Q: The target is a LytTR family DNA-binding domain-containing protein from Clostridioides.

Target sequence: MIKVLICDDDKIVRDDIANIVKESGYVDYVKKVKDGIEAIEFIKSEKIDLLIIDIDMPYKNGIDSAKEILSIDKDIHIVFVTGFADYSLESFKVHPIDFIVKPFKKEKILDSINIAIDHINSHKIAKNNFIEDTLFVYKIRKQIHMINFDDIVMFEKNSRAINLYTRDEDTIKFYENFDDLKKTPTS

Starting binder: SIFYELPKNFPGFEVKEEGNLLVLTRPEGRPPYFVLTISPDGKTERAYVLRTKEEFEEKKKELQ

The predicted pose of the binder on its target:
């Protein structure tokens, strides 16, 4: 059973996510907060397993909030939820276990919970840090996409175009400014 | 070259030269493995992603 903190400035979205999370059957309790300041204050005195956090919040964005939360408790798992498909690569520097674009289907939230449970169980059993590098994040026409490294055969770069070849024999073509990626901390 | 920059975005990997190849591996030897190449004209960069040690060794042999 896991403890979940939900941080979104939209009450309707916040309540919707909370209801879905409670239906999963794996959740010990759910705490809802409206902003990153409340989220940071809560984790100073309470232990949580999973943070579901909106990126685009006033005053303190979700990425900066997550960075501060992880500085307090490095074992917290992060899922970003956002209304923007064209979000900066700063979000993956936090090493989220999942990244969800609004509007979302209930199944996507439930899948994120299952991923979080698997990571928590693997951490307790395997005593490893190797799960953090499971997702490659890329952007097409303002939308953020993720793919598991196990599904990638090869990256090929010619000039500014990158071709990502998958095991399903698909080719995904995108244009990426890897300068943003090279500035990403790896810890 | 972005293929020299990609390794910096994957924590736990080390860049090594093996013969005429550039590879990325974890110190503990756990998959995945990467083999990096540049075309003879210098314009095309590739990073092969290998899921097993056998695939990794075969790819290194193929590309040398």
């Amino acid at each position: 059973m896991i403890k979940v903190l939900i941080c979104d400035d939209d009450k309707i979205v916040r309540d919707d996510i909370a209801n879905i999370v409670k239906e999963s059957g794996y959740v010990d309790y759910v705490k809802k907060v409206k902003d990153g300041i409340e989220a940071i204050e809560f984790i100073k005195s309470e232990k949580i397993d999973l943070l579901i956090i909106d990126i685009d919040m006033p005053y303190k964005n979700g990425i900066d909030s997550a960075k501060e939360i992880l500085s307090i408790d490095k074992d917290i798992h992060i899922v970003f939820v956002t209304g923007f498909a064209d979000y900066s690569l700063e979000s993956f520097k936090v090493h989220p276990i999942d990244f969800i674009v609004k509007p979302f289907k209930k199944e996507k939230i439930l899948d994120s919970i299952n991923i979080a449970i698997d990571h928590i169980n693997s951490h307790k059993i395997a005593k490893n840090n190797f799960i953090e590098d499971t997702l490659f994040v890329y952007k097409i026409r303002k939308q953020i996409h993720m793919i598991n490294f196990d599904d990638i055969v090869m990256f090929e770069k010619n000039s500014r175009a990158i071709n990502l070849y998958t095991r399903d024999e698909d080719t995904i073509k995108f244009y990426e400014n890897f300068d943003d990626l090279k500035k990403t901390p790896t810890s | 070259s972005i293929f020299y920059e990609l390794p910096k975005n994957f924590p736990g990997f080390e860049v090594k030269e093996e013969g005429n190849l550039l590879v990325l591996t974890r110190p503990e030897g756990r998959p995945p493995y990467f083999v990096l190449t540049i075309s003879p004209d210098g314009k095309t960069e590739r990073a092969y992603v290998l899921r097993t040690k056998e695939e990794f060794e075969e790819k290194k042999k193929e590309l040398q």

A: All structures and outcomes here are computed predictions, untested by experiment.

Q: What comes of changing the binder's Lys8 to Ala and Pro11 to Ala?

A: Lys8, in the first helix, has no steady target contact, while Pro11, in a loop, rests on the target's His95. Predicted binding is essentially unchanged, so the starting binder remains the working design. The pose shifts and both alanines only graze the target, suggesting that neither original side chain is essential here.

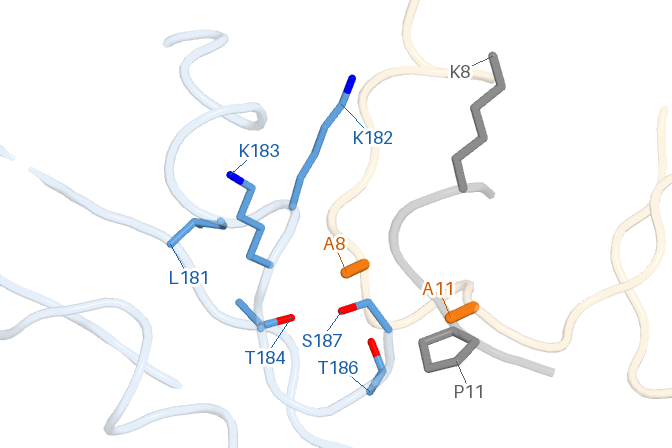
Lys8 to Ala and Pro11 to Ala near target Leu181, Lys183, Thr184 and Thr186, with the old binder laid onto the new pose, old side chains gray, new ones orange and target residues blue. The close-ups each come from a single predicted structure, whose polar contacts are dashed; the discussion ignores those that don't recur across predictions.

Q: What about Glu5 to Gln with Val49 to Ala?

A: Glu5, in the same helix, lies near the target's like-charged Asp179. Val49, on the binder's fourth strand, touches target Ile152, Val153 and Phe155. Computed binding goes up, making this the working design. Ala49 keeps a backbone hydrogen bond to Val153 but loses Phe155. In the shifted pose, binder Phe10 reaches Phe155 and binder Phe13 meets target Phe149. This repacking may help, though neither substitution can be credited alone.

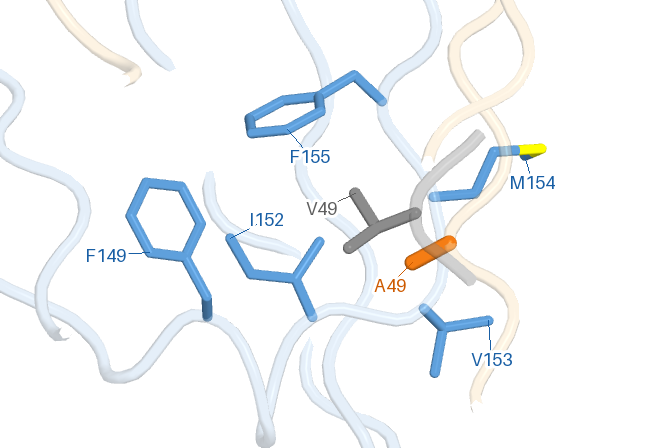
Val49 to Ala beside target Ile152, Val153 and Phe155.

Q: And Phe34 to Glu with Ala47 to Ile?

A: Phe34, on the third strand, lies against the target's Phe149. Ala47 touches target Phe155 and pairs with its backbone. The variant is a far poorer predicted binder, with no reliable pose. Glutamate brings charge to a hydrophobic contact, and isoleucine may crowd the paired strands.

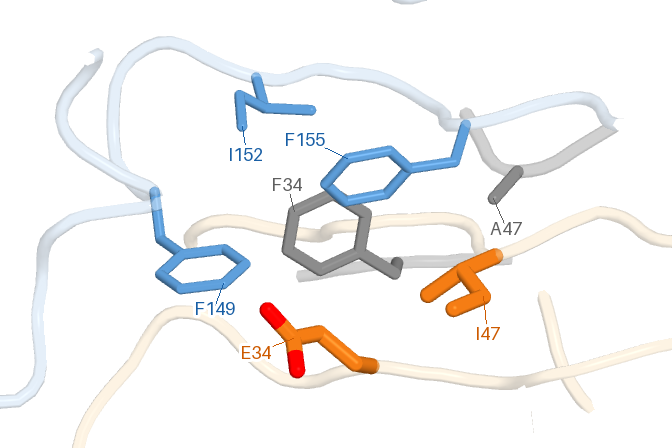
Ala47 to Ile and Phe34 to Glu near target Phe149, Ile152 and Phe155.

Q: How does Arg26 to Gln with Phe34 to Leu fare?

A: Arg26, in a loop, hydrogen-bonds to the backbone of target Asp133, and Phe34 meets target Phe149. Predicted binding is reduced. Gln26 loses that bond and only brushes target Glu132. Leu34 still reaches Phe149, but binder Phe10 and Phe13 lose their aromatic partners on the target. Either the missing bond or looser packing could be responsible.

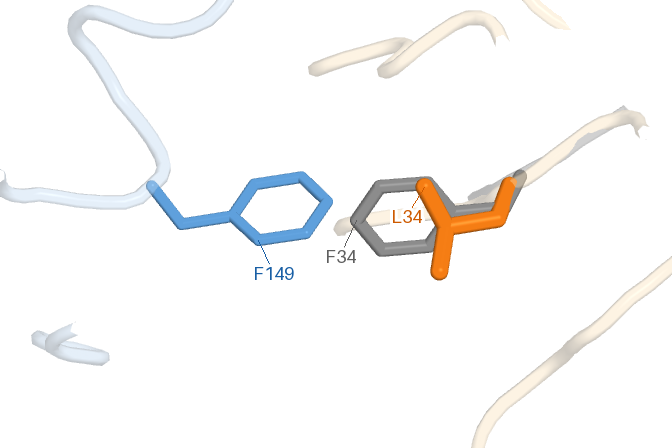
Phe34 to Leu beside target Phe149, with the old binder laid onto the new pose.

Q: Suppose the fourth strand takes Glu45 to Tyr, Ala47 to Lys and Tyr48 to Arg?

A: Glu45 makes a backbone hydrogen bond and a salt bridge with the target's Lys157. Ala47 pairs with target Phe155, and Tyr48 leans on target Met154. Computed binding goes down sharply, and the binder cannot be placed with confidence. Losing the salt bridge while adding positive charges beside hydrophobic residues probably disrupts the strand pairing.

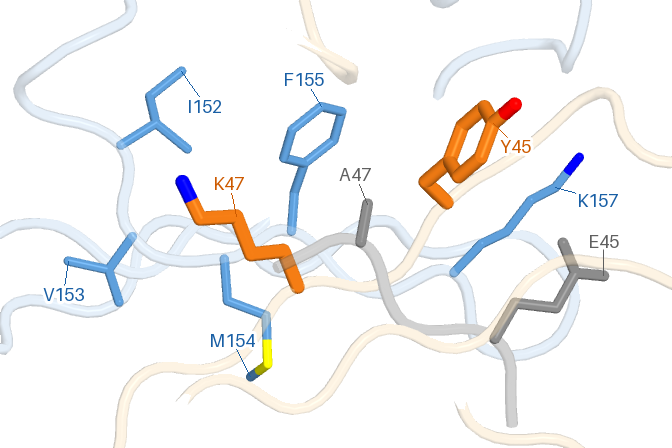
Ala47 to Lys and Glu45 to Tyr near target Met154, Phe155 and Lys157.

Q: What do Ile2 to Tyr and Thr44 to Leu do?

A: Ile2 touches the target's Lys157. Thr44, just before the fourth strand, contacts target Glu156 and hydrogen-bonds to target Asn158. This variant is a poorer predicted binder. The pose moves, taking Tyr2 to target Lys183 and Leu44 to target Phe178. Leucine lacks threonine's hydroxyl, which may help hold the strand's end in place.

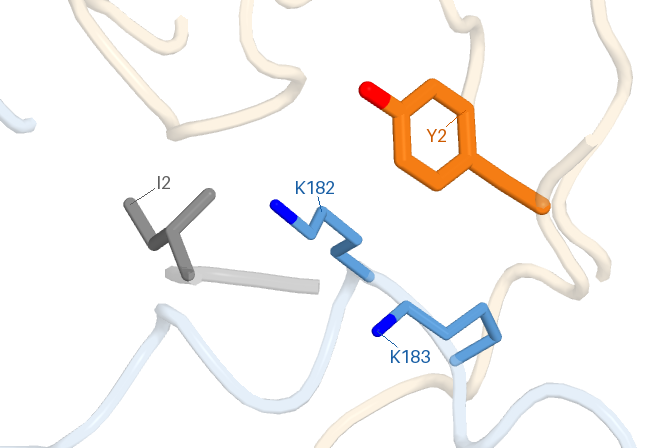
Ile2 to Tyr near target Lys182 and Lys183, with the old binder laid onto the new pose.

Q: And Glu28 to Phe with Ala47 to Asp?

A: Glu28, in a loop, has no lasting target contact, whereas Ala47 sits against target Phe155. The pair is predicted to destabilize the complex severely, leaving no dependable pose. Burying aspartate against an aromatic ring is a likely cause. Every replacement of Ala47 so far accompanies a large loss, though always alongside other substitutions.

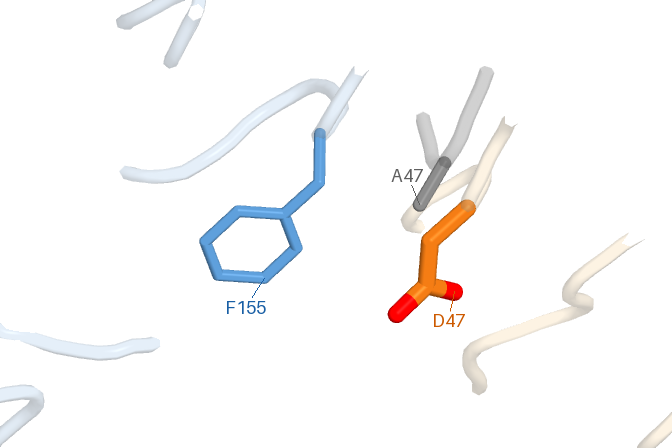
Ala47 to Asp beside target Phe155.

Q: What happens with Gln5 to Glu and Thr37 to Ser?

A: Gln5 only skims the target's Glu176, and Thr37, on the third strand, makes no steady contact. Predicted binding is improved, and both substitutions enter the working design. Glu5 is again near target Asp179, while Ser37 makes no steady contact either. The contacts do not explain the gain, and it casts doubt on charge relief as the reason for the earlier one.

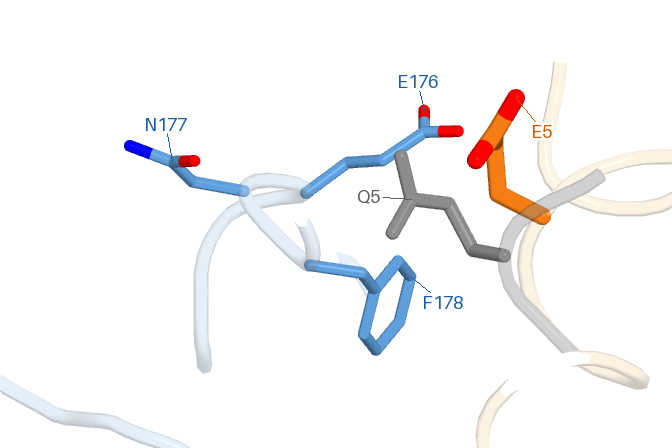
Gln5 to Glu near target Glu176, Asn177 and Phe178.

Q: How about Tyr48 to Ala with Arg51 to Leu?

A: Tyr48 covers the target's Met154. Arg51, just past the strand, hydrogen-bonds to the backbone of target Asp150 and Ile152, although it lies near target Arg167. Computed binding goes down steeply, and no trustworthy pose emerges. Alanine cannot cover methionine as a ring does, and leucine has no side-chain hydrogen bonds to offer, so both may contribute.

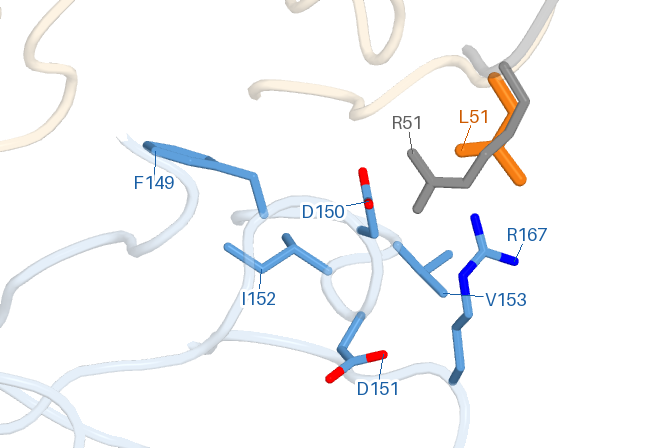
Arg51 to Leu near target Asp150, Ile152 and Arg167.

Q: What follows from Ile2 to Pro, Asn9 to Leu and Ala49 to Val?

A: Ile2 now touches the target's Lys157 and Ile162. Asn9, in the first helix, lies against target Phe136 and Phe178, and Ala49 meets target Ile152 and Val153. The variant is a better predicted binder and becomes the working design. Pro2 has no steady contact, Leu9 keeps both aromatic neighbors, and Val49 adds target Phe149 and Phe155. As the pose shifts, binder Glu5 gains a salt bridge to Lys157. Fuller hydrophobic packing plausibly helps, but no substitution is isolated, and an earlier gain came with alanine at 49.

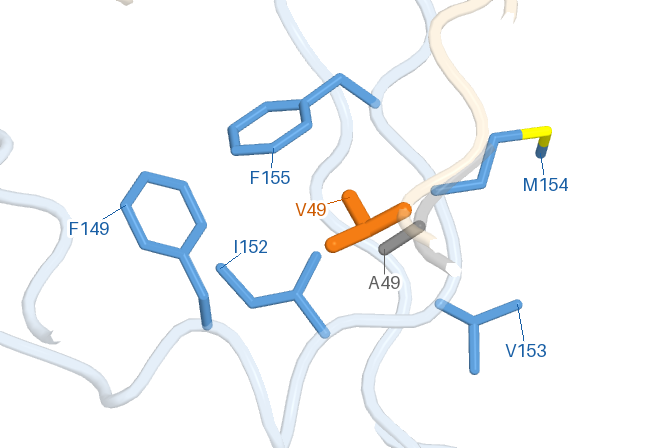
Ala49 to Val among target Phe149, Ile152, Val153 and Phe155.

Q: And Leu9 to Glu, Glu45 to Lys and Arg46 to Ala?

A: Leu9 nestles against the target's Phe136 and Phe178. Glu45 and Arg46 form salt bridges with target Lys157 and Glu156, respectively. Predicted binding is greatly reduced, with no credible placement of the binder. The substitutions remove both bridges, set lysine against lysine and put charge on an aromatic patch, any of which could be costly.

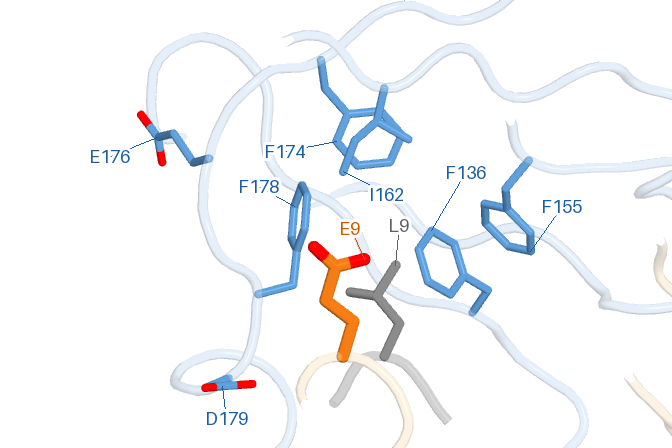
Leu9 to Glu near target Phe136, Phe155 and Phe178.

Q: What of Lys8 to Arg, Lys43 to Arg and Val49 to Leu?

A: Lys8 now hydrogen-bonds to the backbone of target Phe178 and touches Leu181 and Lys183. Lys43 grazes the target around Asn158, and Val49 fits among target Phe149, Ile152, Val153 and Phe155. The variant is inferior by the score. Arg8 keeps the bond but approaches the target's like-charged Lys182, while Arg43 changes little. Leu49 loses side-chain contact with Val153 and Phe155, and binder Phe10 and Phe34 leave Phe149. Leucine may be too long here, and repulsion may add to the loss.

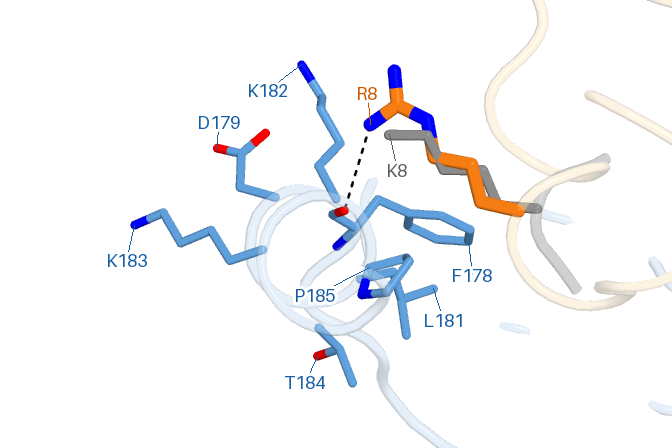
Lys8 to Arg near target Phe178, Leu181 and Lys182.

Q: Where do Phe3 to Lys and Pro32 to Leu lead?

A: Phe3 has no steady contact in this pose, and Pro32, in a loop, touches the target's Phe149. Predicted binding is about the same, so the working design stands. Lys3 finds no steady partner, and Leu32 preserves the hydrophobic contact. Binder Glu45 loses its salt bridge while Arg51 gains a hydrogen bond to the target's backbone, changes that may offset each other.

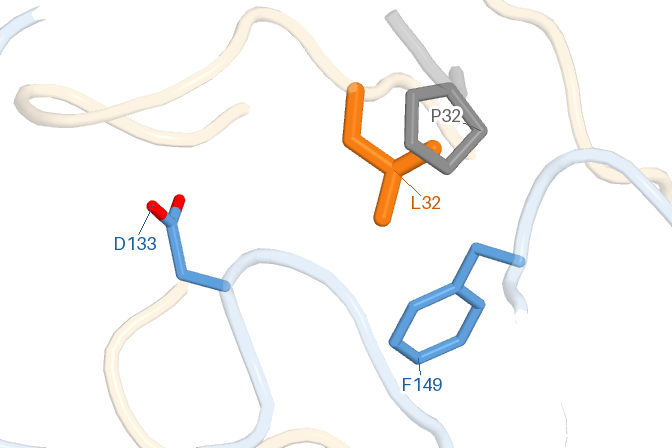
Pro32 to Leu near target Asp133 and Phe149.

Q: And Glu45 to Leu with Arg51 to Gln?

A: Glu45 pairs with the target's Lys157 through both backbone and charge. Arg51 rests against target Asp150 and Arg167. Computed binding goes down. Leu45 retains the backbone bond, and Gln51 bonds to the backbone of target Phe149. However, Lys157 loses its salt bridges to both binder positions 45 and 5, which may outweigh any relief of repulsion near Arg167.

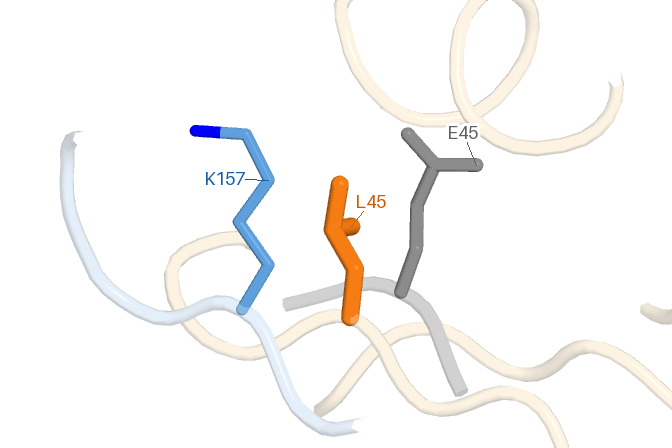
Glu45 to Leu beside target Lys157.

Q: How do Phe10 to Lys, Arg46 to Val and Arg51 to Met turn out?

A: Phe10 sits among the target's Phe136, Phe149 and Phe155. Arg46 touches target Met154 and forms a salt bridge with Glu156, while Arg51 lies by target Asp150. The result is a much poorer predicted binder whose position is uncertain. Charge within the aromatic cluster is a likely problem, as is removing two arginines from acidic neighbors.

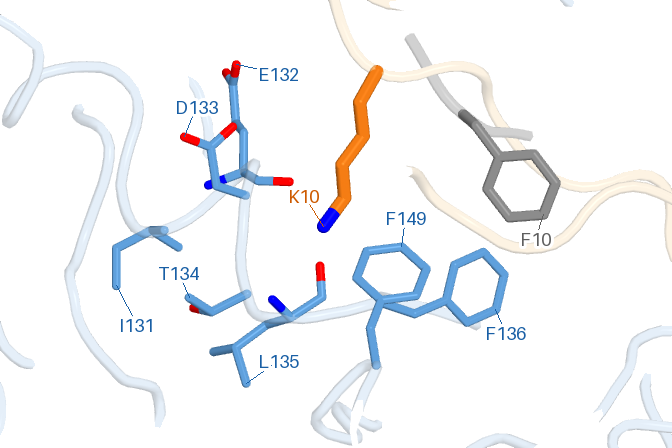
Phe10 to Lys near target Phe136 and Phe149, with the variant laid onto the earlier design's pose.

Q: What about Phe10 to Tyr with Glu45 to Phe?

A: Phe10 contacts those same three target rings, and Glu45 holds target Lys157. Predicted binding is drastically reduced, and no pose is well supported. Tyrosine's hydroxyl may fit badly in the cluster, while phenylalanine at 45 gives up the salt bridge. Their separate effects are unknown.

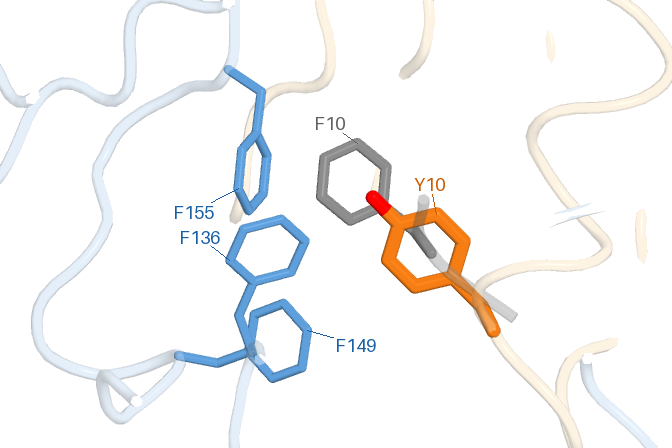
Phe10 to Tyr among target Phe136, Phe149 and Phe155.

Q: Which design comes out best overall?

A: The working design carrying Ile2 to Pro, Asn9 to Leu and Thr37 to Ser, with Glu5 and Val49 restored. It is a far better predicted binder than the start, and its interface is modelled with confidence.

Final binder: SPFYELPKLFPGFEVKEEGNLLVLTRPEGRPPYFVLSISPDGKTERAYVLRTKEEFEEKKKELQ

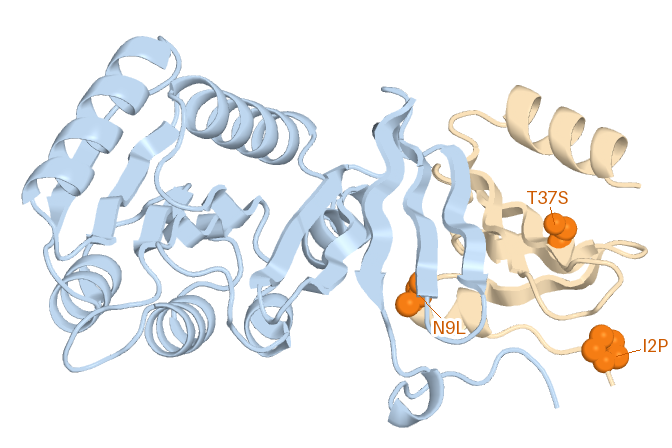
The whole final complex, with the target pale blue, the binder pale orange and side chains that differ from the start as orange spheres.

Q: What does this target want from a binder?

A: The predictions favor a strand whose backbone pairs at binder positions 45, 47 and 49 with target Lys157, Phe155 and Val153. Along it, they favor a small Ala47, a compact valine or alanine at 49, and an aromatic Tyr48 over target Met154. Complementary charges flank this pairing: binder Glu45 and Glu5 meet target Lys157, and binder Arg46 meets target Glu156.

The target's Phe136, Phe149, Phe155 and Phe178 appear best served by hydrophobic partners, namely binder Leu9, Phe10, Phe34 and proline or leucine at 32. Around the rim, the predictions favor keeping the binder's polar Arg26, Thr44 and Arg51, while positions 3 and 11 seem more tolerant.

They disfavor charge against the aromatic patch, bulk at 47, leucine at 49 and loss of the strand's salt bridges. Because the substitutions come in groups, each single-position preference remains an inference.